Q: What is the target, and where does the design start?

A: The target is a PepSY domain-containing protein: MSFTHAANETSSIRTPAGQSLSLGDSYADMQSRMHLSPSSMITHELQEGKNRYLAMDYTYEVENMLYTITIVNDRVKKIEWLNTDQDMQTKITKQ

The starting binder is a nanobody: EVQLVESGGGVVQPGGSLRLSCVASRIDYILLVTAWYRQTPGNQRDWLATITIGGRTRYADSVKGRFTVSRDNAKNTVYLQMNSLRPEDTALYYCRDLVNDYWGQGTLVTVSS

Predicted structure:
């Protein structure tokens, strides 16, 4: 369990090519619309209730944005993003 | 759960060099975005450098030209190379995983004669 920041979860993003990528889109849609090779591919088991699924996390780095798109059964199941420049904000926080 | 582990701290003379390492406690946890911080007593943790899995780096102005962050993908390890060390660099050094906000316990660097 995280007690602070984690990657943000969303239902859609605007890709680098200016198109939309959303939950339920196919792997082929992701590949063509991201128009990049992923920086990382990680296989893991995703559990929902008693069901277990093979999931593949594809991570794309676009400038300061990191997108992780989880594919299950050839469909986008989850989309996460992180602004890697957001870390600079913790330097200016005072208490 | 995952913890980060820093290593490589120690005592060095001014002008010396030291390389710190950061790994995850679980072999299957890939470090996607990792940052280095340091902290002196009574102060907040100061950001130093960030590296992404794609190799994009950013540095605080205070350490540009002296510190280099790097990674070895085969070992899933992130490094901080510290050169031209000064007494002011004496601190507890932390790595932080920015994706899930995991921290290590820190490794102490002491720069003194």

Numbering runs sequentially along each chain, not by an antibody scheme. All structures and binding outcomes here are computed, and none has been measured.

The binder's CDR2 meets a polar patch: T52 and G54 hydrogen-bond to target E61, while R56 and R58 form salt bridges with target D85. In CDR1, I30 rests on target I42, and V33 on target L66 and T84. Framework W47 covers target M88, and CDR3's V99 pairs backbones with target A7. This is the first baseline.

Q: Binder L32 in CDR1 grazes target S40, T59 and L66, and D101 in CDR3 grazes target S2 and T4. Does L32F/D101P affect binding?

A: It doesn't appear to in the predictions, so the baseline stays. The pose shifts, with F32 against target F3 and T59 and P101 against target H5. Losing the backbone bond to target A7 may offset these gains.

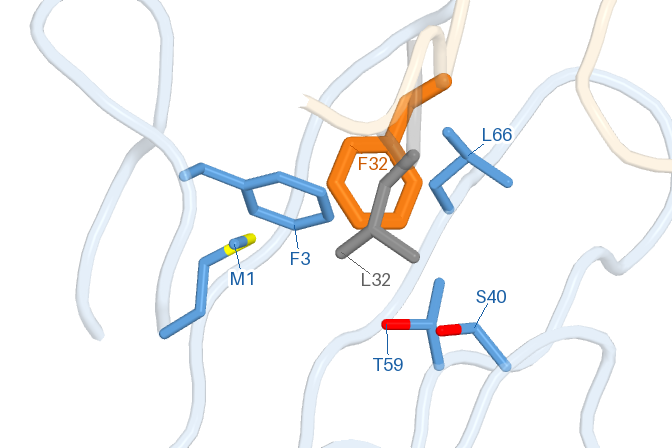
L32F near target F3, T59 and L66, with the old side chain gray, the new one orange and target residues blue. Each close-up shows one of several predicted models, with close polar atoms joined by dashes; the text follows the consensus of the predictions, so the two can differ.

Q: Binder I53 brushes target S39 and S40, while R56 lies against target E63 and N64 and pairs with D85. True or false: I53A/R56L would boost affinity.

A: False; predicted affinity goes down, and no reliable pose emerges. Leucine cannot form the salt bridge, though either mutation could be responsible.

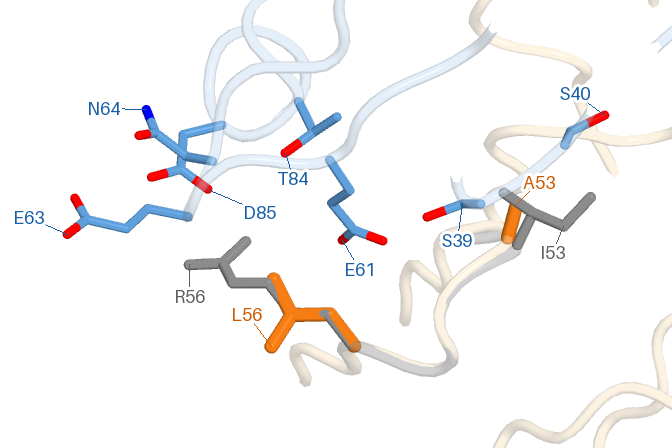
I53A/R56L overlaid on the baseline pose, near target S39, E63 and D85.

Q: What is the expected effect of R56Y/D101E, replacing that arginine and the aspartate near target T4?

A: It is expected to diminish binding, and the mutant cannot be placed with confidence. D101E keeps its charge, so losing arginine beside acidic residues is the likelier cause.

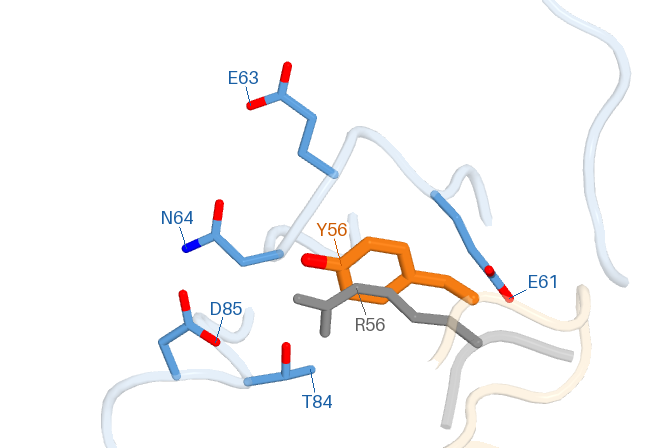
R56Y near target E63, N64 and D85.

Q: Is the binder improved by R56K alone, which keeps a positive charge at the contact with target D85?

A: It appears not; predicted binding worsens, with no dependable pose. Charge alone seems insufficient. Arginine's flat guanidinium group reaches farther and offers more hydrogen bonds, which this patch may need.

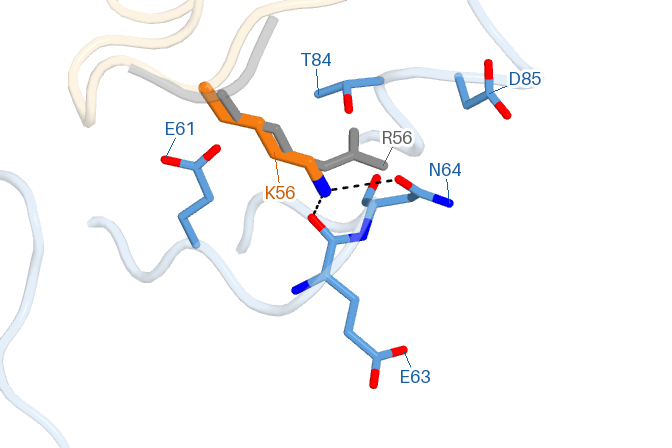
R56K near target E63, N64 and D85.

Q: Does L32G/R56P affect binding, replacing the leucine near target T59 and the arginine paired with D85?

A: It seems to: modelled binding weakens and the pose is uncertain. Proline removes the charge and constrains the backbone, while glycine may loosen CDR1. Their effects cannot be separated.

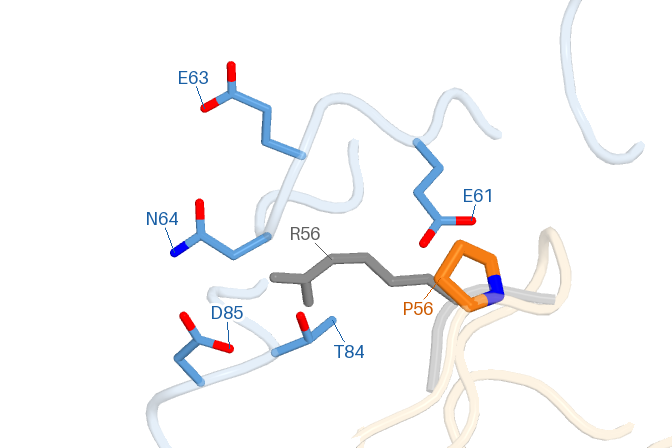
R56P overlaid on the baseline pose, near target E63, N64 and D85.

Q: Binder N100 in CDR3 only skims target H5. True or false: N100T would boost affinity.

A: False; predicted affinity stays level, and the baseline is kept. Threonine skims target T4 instead, suggesting that this position contributes little.

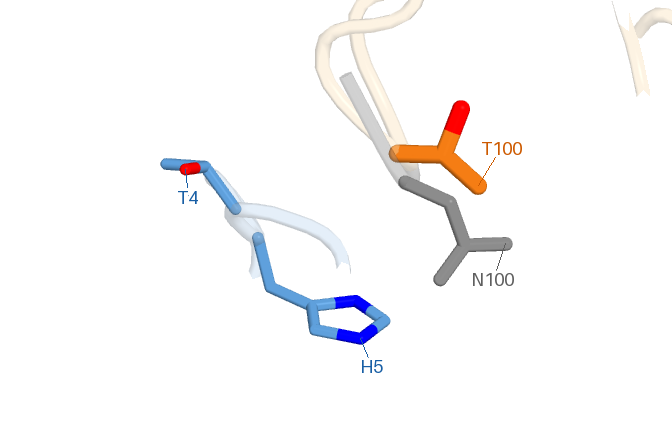
N100T near target T4 and H5.

Q: Binder G54 and V99 bond through their backbones to target E61 and A7, respectively. What should G54T/V99K do?

A: It is expected to enhance binding, and becomes the baseline. Both backbone bonds survive. T54 adds packing and a side-chain hydrogen bond to target E61, while K99 lies along target A7 and T68 and forms a salt bridge with E80. Each supplies a partner for an acidic group, so either or both may help.

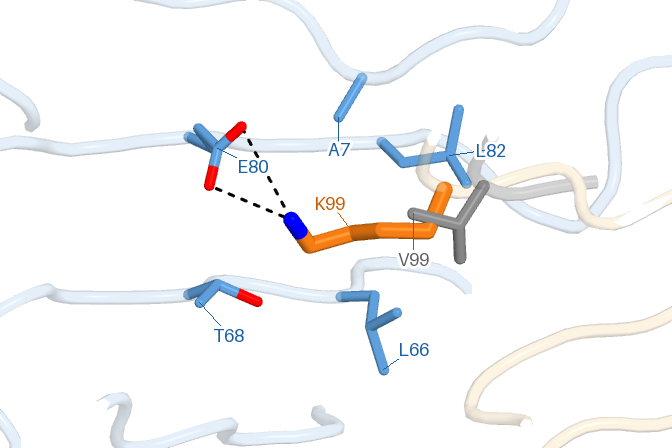
V99K near target A7, T68 and E80.

Q: Binder L98 in CDR3 lightly touches target H5, A6, A7 and L82. Is the binder improved by L98S?

A: It appears so, with a large predicted gain, and L98S joins the baseline. S98 hydrogen-bonds to target D87. Binder Y37 now bonds to D87 too, A35 packs against it, and V33 reaches target L82, although R58 loses some packing on target D85. The small hydroxyl side chain probably lets the aspartate settle among polar partners.

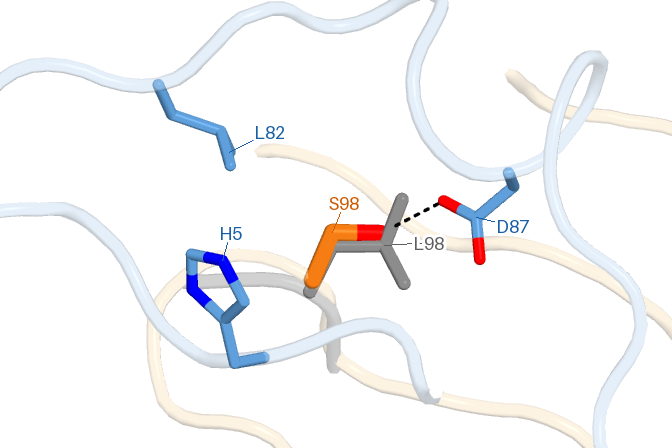
L98S near target H5, L82 and D87.

Q: Binder T54 bonds to target E61, and K99 to target A7 and E80. Does T54L/K99A affect binding?

A: It seems to: predicted binding weakens sharply. L54 rests on target S39 and E61 without hydrogen bonds, and A99 loses both the salt bridge and the backbone pairing. New bonds from binder R56 and R96 evidently fail to compensate.

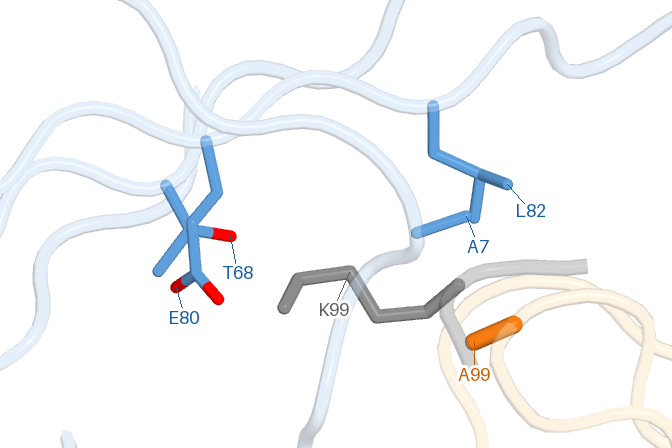
K99A near target A7, T68 and E80.

Q: True or false: K99E, changing only the lysine paired with target E80, would boost affinity.

A: False; computed affinity falls steeply, leaving no credible pose. Glutamate would face another negative charge, so repulsion probably replaces attraction.

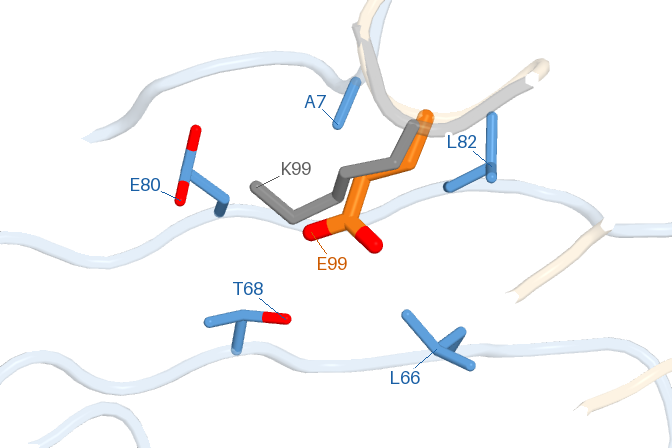
K99E overlaid on the baseline pose, near target A7, T68 and E80.

Q: What is expected from K99Y/N100D, altering that lysine and its neighbor, which now grazes target A6?

A: It is expected to diminish binding greatly, and the placement is unreliable. Tyrosine cannot form the salt bridge to target E80, and the added negative charge may also hurt.

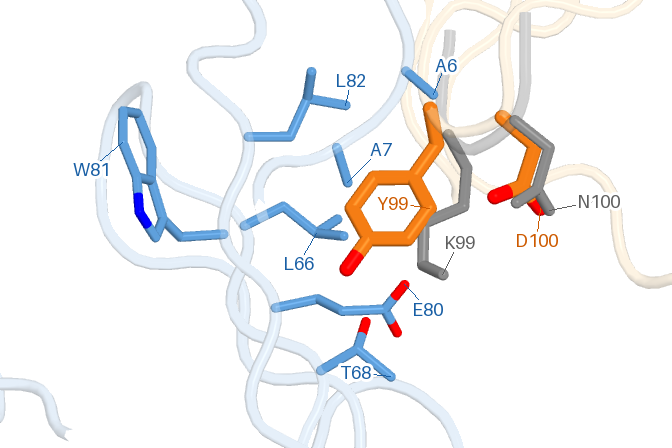
K99Y/N100D overlaid on the baseline pose, near target A6, T68 and E80.

Q: Binder I30 rests on target I42, and R56 now bonds to target T84 as well as D85. Is I30M/R56W an improvement?

A: It appears not; predicted binding is much worse, with no convincing pose. Tryptophan is bulky and uncharged, and the result fits the earlier R56 replacements, though I30M may contribute.

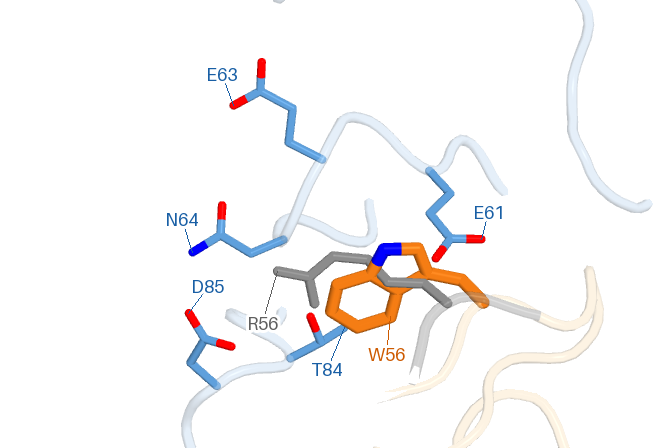
R56W near target E63, T84 and D85.

Q: Binder S98 hydrogen-bonds to target D87. Does S98Y affect binding?

A: It seems to: modelled binding weakens markedly. Y98 leans on target L82 instead, and binder A35 and Y37 lose their packing on D87. Despite its hydroxyl, tyrosine seems too large here, as leucine probably is.

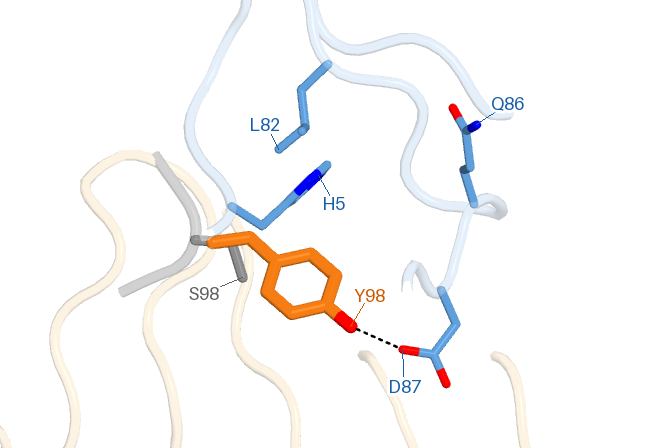
S98Y near target L82, Q86 and D87.

Q: Binder I30 meets target I42, while T52 hydrogen-bonds to target E61 and touches T84. True or false: I30L/T52L would boost affinity.

A: False; predicted affinity drops a long way. Both leucines keep the same packing partners, but L52 cannot bond to target E61, and binder T54 loses its backbone bond there. Although R56 gains a salt bridge to E61, the disturbed hydrogen bonding is the likeliest explanation.

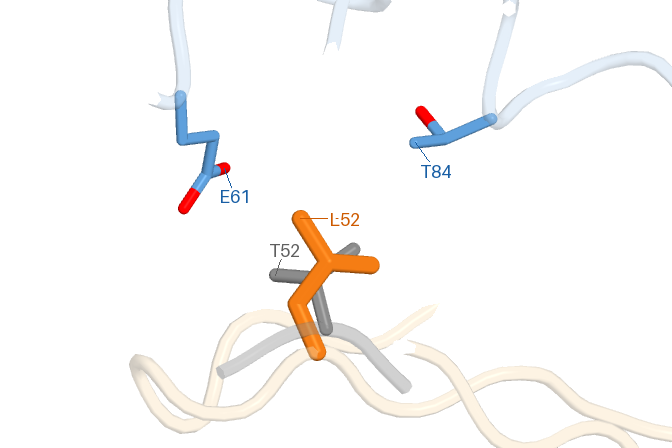
T52L near target E61 and T84.

Q: What should T52R/D101Y do, replacing the threonine on target E61 and the aspartate now against target A6?

A: It is expected to diminish binding severely, and no trustworthy pose is found. Arginine complements glutamate's charge but may not fit in threonine's space. The tyrosine could equally interfere.

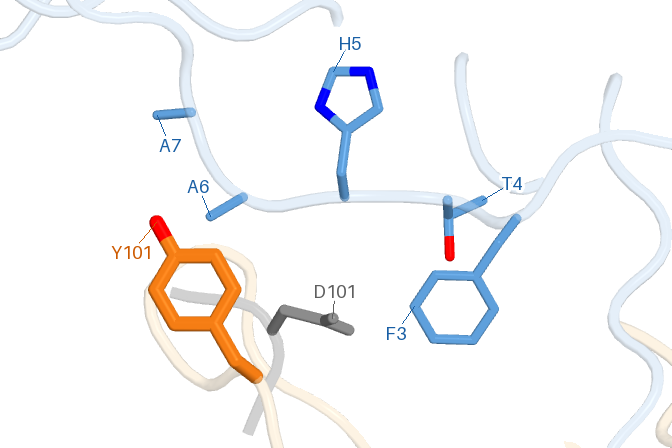
D101Y overlaid on the baseline pose, near target T4, H5 and A6.

Q: Binder A35 sits against target D87, and T52 against target E61 and T84. Is the binder improved by A35N/T52Y?

A: It appears not; computed binding worsens greatly, and the pose is in doubt. Both mutations enlarge small residues at close contacts, so crowding is plausible.

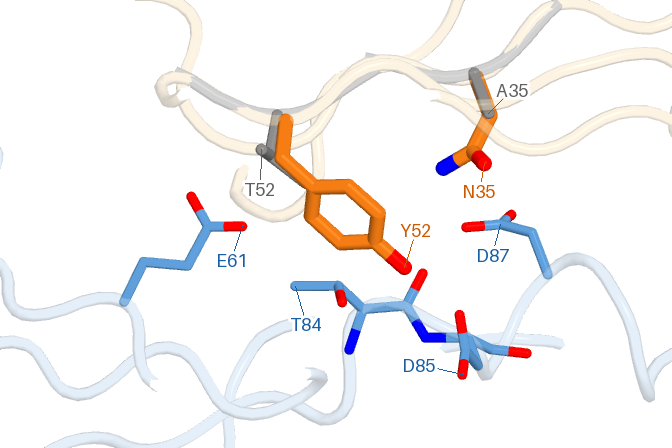
A35N/T52Y overlaid on the baseline pose, near target E61, T84 and D87.

Q: Binder I53 brushes target S39, E61 and L66. R96 in CDR3 touches target T4, bonds to the H5 backbone and forms a salt bridge with D87. Does I53A/R96N affect binding?

A: It seems to: predicted binding weakens substantially. A53 just grazes target E61, and N96 target K91. Binder A35 and Y37 also lose hold of D87, suggesting that arginine supports that cluster, though its role is not isolated.

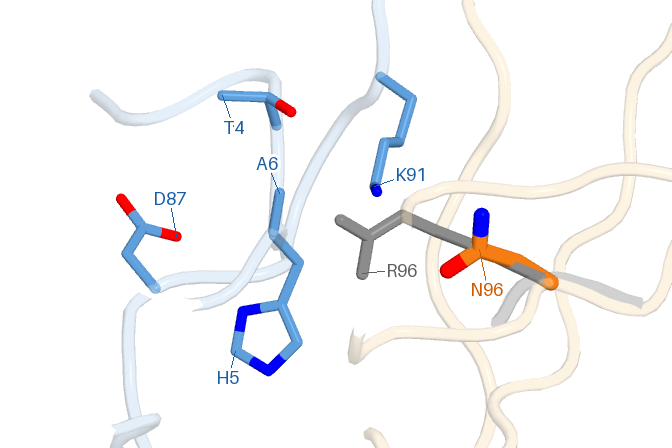
R96N near target H5, D87 and K91.

Q: Which design comes out best overall?

A: The one carrying G54T/L98S/V99K. It is predicted to bind far better than the start, with moderate confidence in its interface: EVQLVESGGGVVQPGGSLRLSCVASRIDYILLVTAWYRQTPGNQRDWLATITITGRTRYADSVKGRFTVSRDNAKNTVYLQMNSLRPEDTALYYCRDSKNDYWGQGTLVTVSS

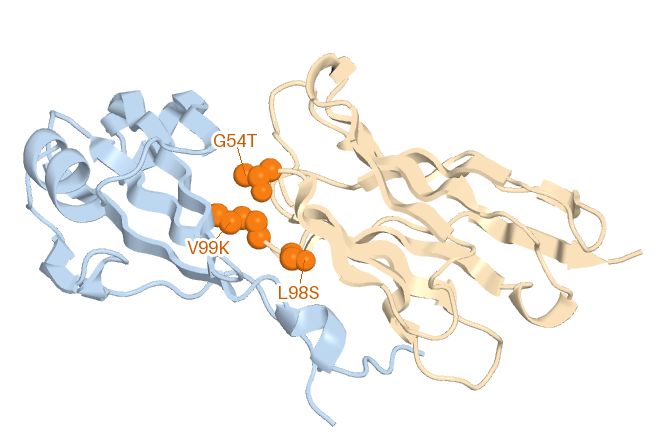
The final complex, with the target pale blue, the binder pale orange and the side chains that differ from the start as orange spheres.

Q: What does this target want from a binder?

A: The predictions favor well-fitted partners for its acidic residues. Target D87 suits a small hydroxyl at binder position 98, alongside A35, Y37 and R96. Target D85 pairs with R56 and R58, and lysine is no substitute at 56. Target E61 suits threonines at 52 and 54, and target E80 a lysine at 99, although the evidence for T52, T54 and R96 comes from paired mutations.

Around these, binder I30 and V33 pack on target I42 and L82, and framework W47 and W103 on target M88 and I92. The predictions argue against bulk at 98 and probably 52, a negative charge at 99, and trading the hydrogen bonds and salt bridges for hydrophobic contact.